Side-chain replacements in a nanobody directed at a HicB-like antitoxin

The target is a protein from the Parcubacteria group that contains a HicB-like antitoxin domain. The site considered here combines a helix, bearing both charged and nonpolar side chains, with a neighbouring stretch of β-strand. The binder is a nanobody (VHH) of 115 residues.

Target sequence: MKKTYHIKTKYGTFGVIIWYDRADKAYLVRVPSLDNAATFGSSLADAKRMAADLIELLCVVAFDKGKIVIDDERRVFGRSKFARTTGVAELIA

Starting binder sequence: QLQLVESGGGLVQAGGSMRLSCAASRNIRLYSMGWHRQAPGKQRELVAKILRERPRYADSVKGRFTISRDNTKNTVYLQMNSLKVEDTAVYYCAAFDSIKAETYWGQGTQVTVSS

The two are predicted to dock like this:
């Protein structure tokens, strides 16, 4: 059964969907606000850690491109606050 | 298209060590990189994976195997220590694209552990 979790990272809080998939024998993860990005873990706890790592990676990539990140609580993040674009992680809810 | 080429496999005595390498055809920064293995008559299983700088291991290899990556060389490594006969398998490099939700596989390299 798919459930939504709120994952706190150093670049904000993001909703993630996690469920166990019997075909993949893994906990699958989707991050809707970040282009529905995917990862997976061997347990629920591991999947949450993988989600946090994925979110932080995508945020860093966005900052390297001069963009800012808006988390699912509408807080704004950017590298040294010099980012010139908006919304890599704009809330889509 | 991302291409992966494994190297470093071969024959090794039980208790020995071996290092596998996986060269990628382009930048691997955005990929979750991993090693899987398939022993004869068994299904392919995850051995180790790494996203960014966080490695994870199957229970059967924890403490013996180490995954690492060098993004500047687009290469992933698997250091295998204290090898056991049950580690005998074809080892596959894998790259998972988090946006497309797709996995790219190498051709595999044989590791044979003899007693």
């Amino acid at each position: 059964m798919k459930k939504t979790y709120h994952i706190k990272t150093k670049y904000g809080t993001f909703g993630v969907i996690i469920w166990y998939d019997r075909a993949d024998k893994a906990y699958l993860v989707r991050v809707p606000s970040l282009d529905n990005a995917a990862t997976f873990g061997s347990s629920l706890a591991d999947a949450k850690r993988m989600a946090a790592d994925l979110i932080e990676l995508l945020c860093v990539v966005a900052f390297d491109k001069g963009k800012i990140v808006i988390d699912d609580e509408r807080r704004v993040f950017g590298r040294s606050k010099f980012a010139r674009t908006t919304g890599v992680a704009e809330l889509i809810a | 298209q991302l291409q992966l080429v494994e190297s470093g496999g071969g024959l090794v005595q039980a208790g020995g060590s071996m290092r596998l390498s996986c060269a990628a055809s382009r930048n691997i920064r955005l990929y979750s990189m991993g090693w899987h293995r398939q022993a004869p008559g068994k299904q392919r299983e995850l051995v180790a994976k790494i996203l960014r700088e966080r490695p994870r291991y199957a229970d059967s290899v924890k403490g013996r195997f180490t995954i690492s990556r060098d993004n500047t060389k687009n290469t992933v490594y698997l250091q295998m220590n204290s090898l056991k006969v049950e580690d005998t398998a074809v080892y596959y490099c894998a790259a998972f694209d988090s946006i497309k939700a797709e996995t790219y596989w190498g051709q595999g390299t044989q590791v044979t552990v003899s007693s």

Residues are numbered sequentially along each chain, without an antibody numbering scheme. At the start, the binder's CDR1 loop lies near target V61 and D64, CDR2 lies along the helix around target M50 and D53, and CDR3 meets the strand at target A38. All structures and outcomes are computed, and none is measured in a laboratory. Each round makes a replacement in the parent sequence, meaning the best design up to that point.

Round 1. R54K replaces a CDR2 arginine that rests against target D53 and forms a salt bridge with it. The predicted verdict is an equivalent binder, and the parent sequence is kept. The lysine makes no lasting contact, which suggests that a positive charge in this neighbourhood may serve about as well as the salt bridge itself.

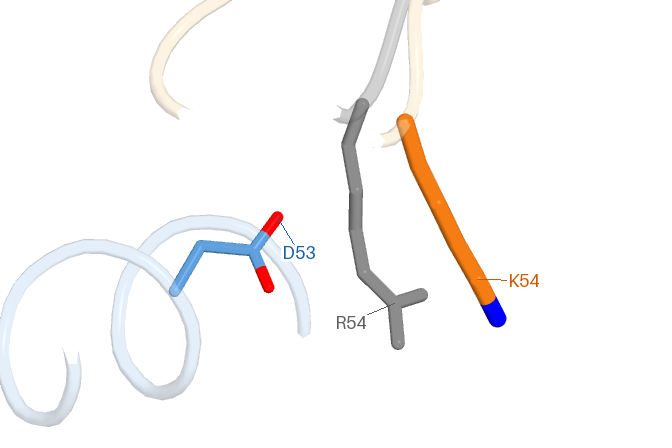
R54K beside target D53, with the old side chain in gray, the new one in orange and the target in blue. These views use one predicted model apiece and draw its polar contacts as dashes; the text follows the consensus of the predictions, so the two can differ.

Round 2. R54Y exchanges the same partner of target D53 for a neutral aromatic residue. Following this replacement, predicted binding is greatly reduced, and R54 stays. The variant cannot be placed on the target with confidence, so its contacts are unknown. Since lysine is tolerated, the lost charge, the rigid ring or both may be responsible.

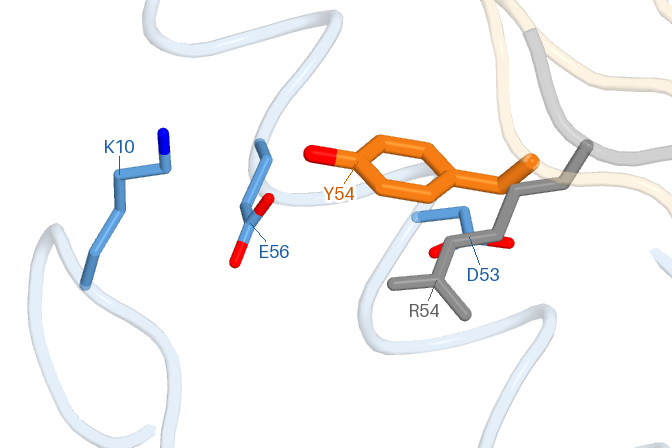
R54Y with target K10, D53 and E56.

Round 3. R29H alters the CDR1 arginine that forms a salt bridge with target D64. Should the binder carry it, affinity is expected to fall, so R29 is retained. No reliable binding geometry emerges, but histidine is shorter and mostly uncharged, and is plausibly a poorer partner for the aspartate.

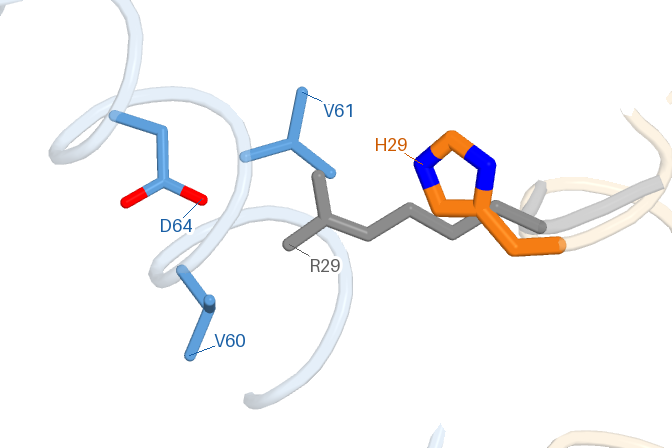
R29H with target V60, V61 and D64.

Round 4. L30F enlarges a CDR1 leucine that lies against target V61. The prediction reads as a loss in affinity, and the replacement is dropped. The modelled complex is too uncertain to show why, although the ring may fit poorly where the smaller leucine sits.

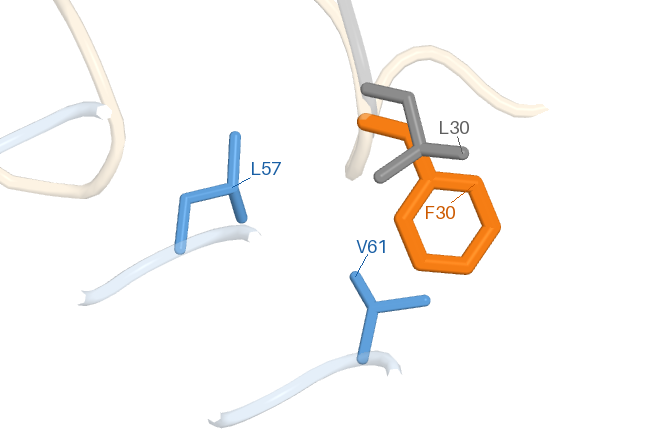
L30F with target L57 and V61.

Round 5. L51F makes the same exchange in CDR2, where the leucine rests on target M50, D53 and L54. This variant is predicted to bind more tightly and becomes the parent sequence. The phenylalanine keeps those neighbours and also reaches target L57, so it probably covers the nonpolar face of the helix more fully. Elsewhere, binder R52 gains a hydrogen bond to the backbone of target D53, while binder L30 and I99 lose touch with target V61 and D35, respectively.

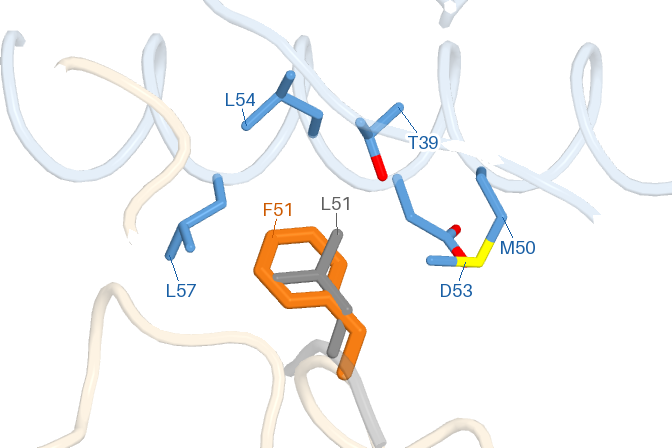
L51F with target T39, M50, D53, L54 and L57.

Round 6. S32T adds a methyl group to a CDR1 serine that has no persistent contact with the target. Against the parent sequence, the variant wins on predicted affinity and is carried forward. The threonine meets target F40, and binder K49 gains a salt bridge with target D46. The added methyl likely fills a small gap beside the aromatic ring.

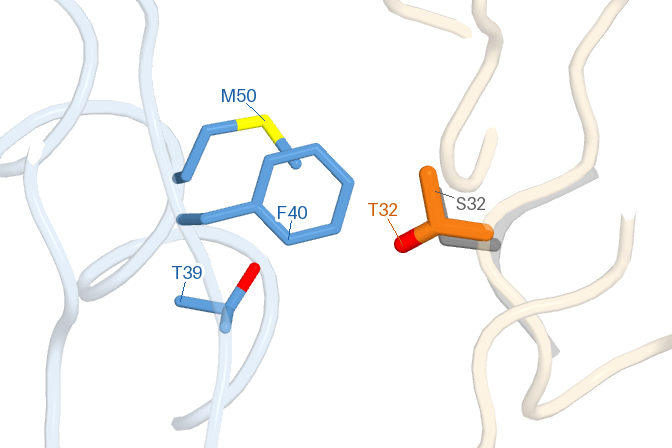
S32T with target T39, F40 and M50.

Round 7. R56D reverses the charge of a CDR2 arginine that lies against target D46 in a salt bridge, close to the positive target R49. The computed verdict is a greatly improved binder, and R56D joins the parent sequence. The aspartate forms a hydrogen bond with target S42. This bond and relief from repulsion by R49 apparently outweigh the new proximity of like charges at D46. The gain comes even though binder K49 loses its hydrogen bond to the backbone of target F40 and binder R54 no longer presses against target D53.

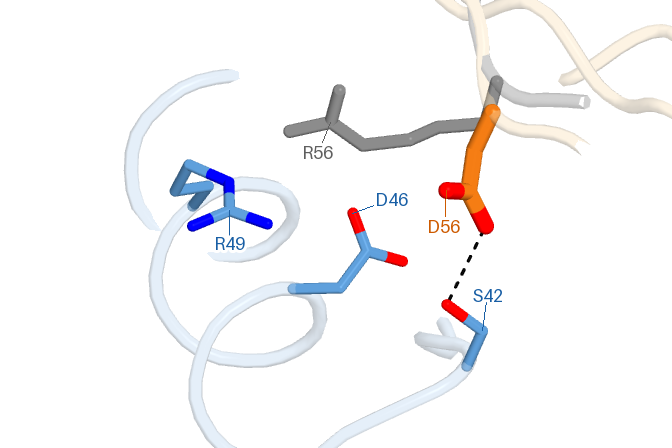
R56D with target S42, D46 and R49.

Round 8. F51R puts a charged side chain in place of the ring covering target M50, D53, L54 and L57. After this change, modelled binding is sharply reduced, and F51 stays. The arginine forms hydrogen bonds with target T39 and the backbone of M50, and still touches M50 and L54. However, it gives up D53 and L57, and binder T32 parts from target F40. The new bonds probably cannot repay the lost packing and the cost of holding a charge on a nonpolar surface.

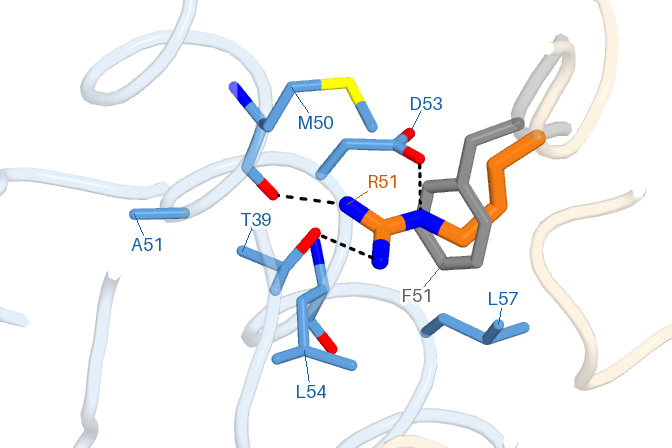
F51R with target T39, M50, A51, D53, L54 and L57.

Round 9. S98V changes a CDR3 serine that touches target L54 and bonds to the backbone of target A38 through both its own backbone and its hydroxyl. With valine here, affinity is expected to fall, so the serine is kept. The bond between backbones and the L54 contact survive, and binder R29 now touches target L57. Valine has no hydroxyl, however, and the missing side-chain hydrogen bond is the likely cost.

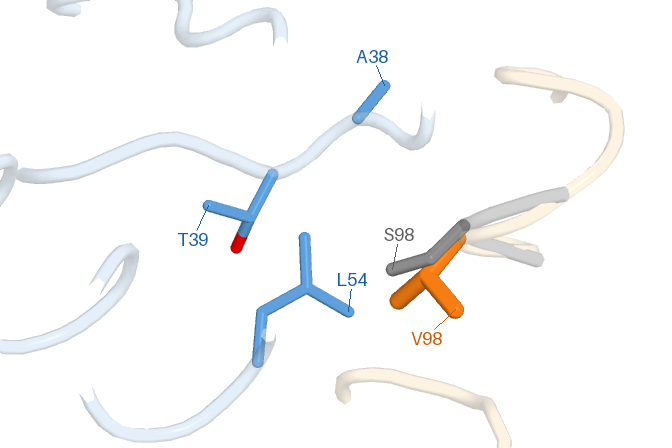
S98V with target A38, T39 and L54.

Round 10. R52Y replaces a CDR2 arginine that lies across target D53 and L57 and donates a hydrogen bond to the D53 backbone. The prediction points to a loss in affinity, and the parent sequence stands. The tyrosine only grazes L57, which suggests that its stiff ring finds no comfortable seat on the helix.

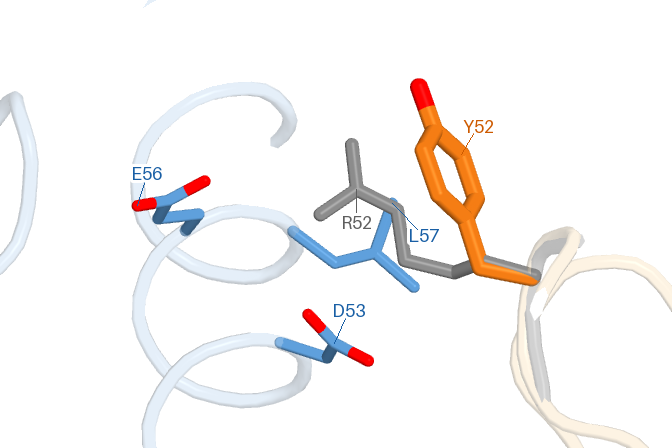
R52Y with target D53, E56 and L57.

Round 11. R52G removes that same side chain from its place on target D53 and L57. The variant is predicted to bind about as well as the parent sequence, which is left unchanged. Glycine holds no steady contact, so the arginine's interactions seem to bring little net benefit. The tyrosine result therefore probably reflects a penalty from the ring itself.

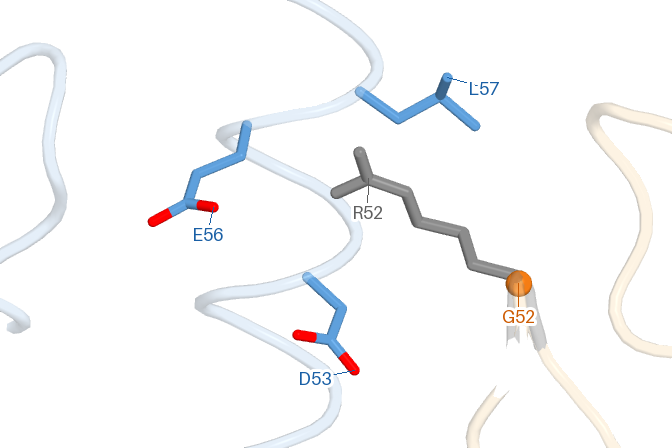
R52G with target D53, E56 and L57.

Round 12. R52D substitutes an acid for the arginine that touches target D53 and L57. Against the parent sequence, this variant loses on computed affinity and is set aside. Like glycine, the aspartate makes no lasting contact, so contacts alone do not explain the difference. Longer-range repulsion from target D53 and E56 is a reasonable inference.

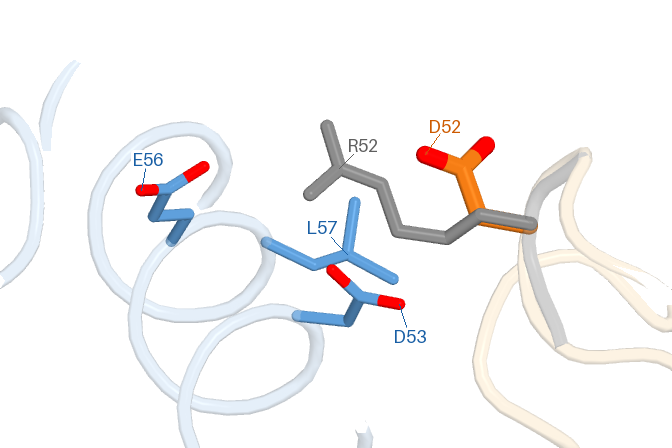
R52D with target D53, E56 and L57.

Round 13. S98K places a long, charged side chain where serine bonds to target A38 and touches L54. The predicted verdict is a severely impaired binder, and S98 remains. There is no dependable arrangement of the complex to inspect, but lysine may be too large for a position so close to the target backbone.

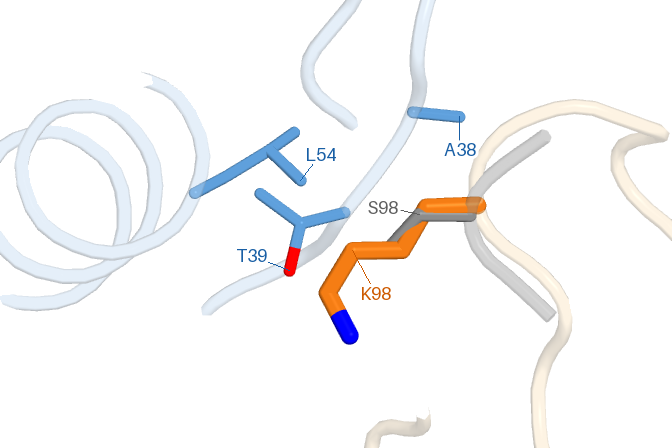
S98K with target A38, T39 and L54.

Round 14. R54W replaces an arginine that now leans on target R49, despite their like charges, while keeping its salt bridge with target D53. Following the replacement, predicted binding is much weaker, and R54 is kept. The tryptophan rests on D53 but cannot pair with its charge. As with tyrosine, a bulky neutral ring appears ill suited to this charged patch.

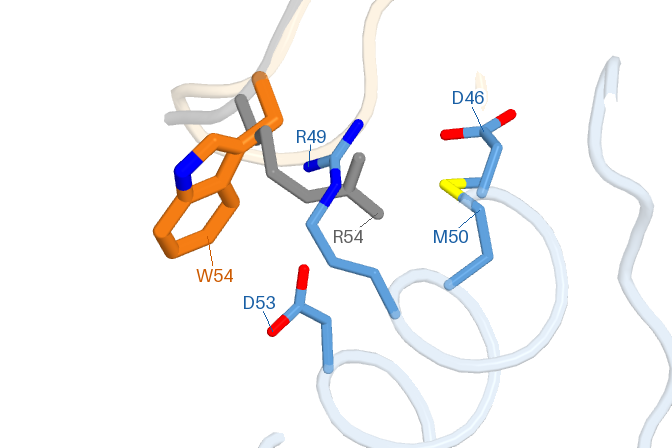
R54W with target D46, R49, M50 and D53.

Round 15. R54D reverses the charge of the same arginine, beside target R49 and D53. Should the binder carry it, affinity is expected to decline, and the parent sequence again stands. The aspartate sits near D53, probably turning attraction into repulsion. The penalty is smaller than for either aromatic residue, so shape seems to matter here as well as charge.

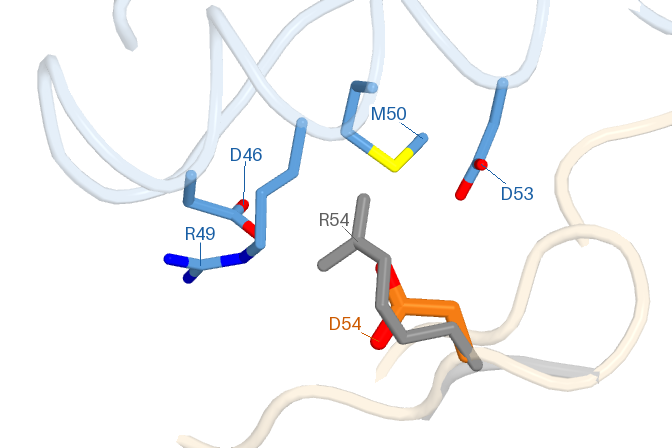
R54D with target D46, R49, M50 and D53.

Round 16. D56I puts a nonpolar side chain in place of the aspartate that bonds to target S42 and lies near target D46. The prediction indicates a large loss in affinity, so D56 is retained. The isoleucine scarcely reaches D46 and cannot bond to S42, although binder K49 regains its hydrogen bond to the backbone of target F40. This suggests that aspartate contributes a useful polar interaction beyond simply removing the original arginine.

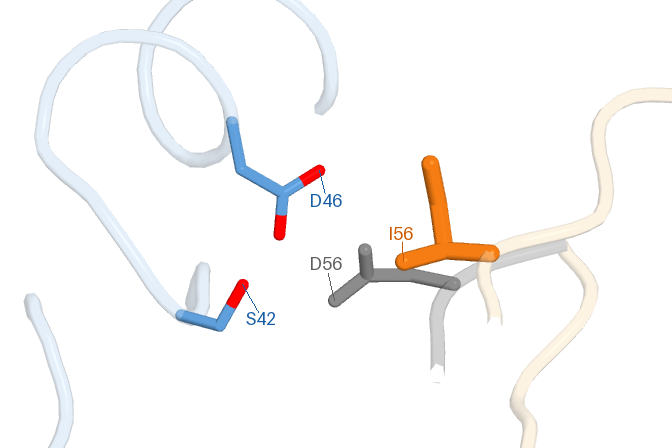
D56I with target S42 and D46.

The best design carries S32T+L51F+R56D. It is predicted to bind far better than the starting design, and its interface is modelled with confidence.

Final binder sequence: QLQLVESGGGLVQAGGSMRLSCAASRNIRLYTMGWHRQAPGKQRELVAKIFRERPDYADSVKGRFTISRDNTKNTVYLQMNSLKVEDTAVYYCAAFDSIKAETYWGQGTQVTVSS

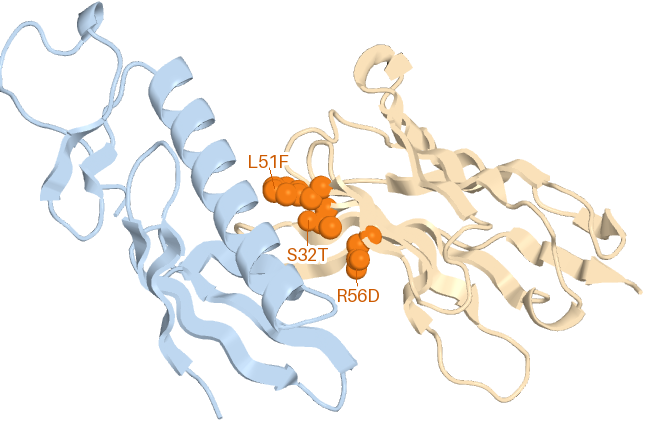
The whole final complex, with the target in pale blue, the binder in pale orange and the side chains of S32T+L51F+R56D as orange spheres.

The predictions favor a binder that covers the nonpolar centre of this site closely. Phenylalanine at binder position 51 spans target M50, D53, L54 and L57, and threonine at 32 meets target F40 and M50. Binder K49 and F96 also rest on F40, though neither is varied here. Around this centre, the predictions favor short polar side chains that form hydrogen bonds: aspartate at 56 for target S42, and serine at 98 for the backbone of target A38. They also favor positive charge near the acids of the helix, with arginine at 29 facing target D64 and arginine at 54 facing target D53. Lysine does about as well at 54 in the starting design, and position 52 accepts either arginine or glycine.

The predictions weigh most heavily against aromatic rings at binder position 54, arginine at 51, lysine at 98, and arginine or isoleucine at 56. They also disfavor aspartate at 52 or 54, tyrosine at 52, histidine at 29, phenylalanine at 30 and valine at 98.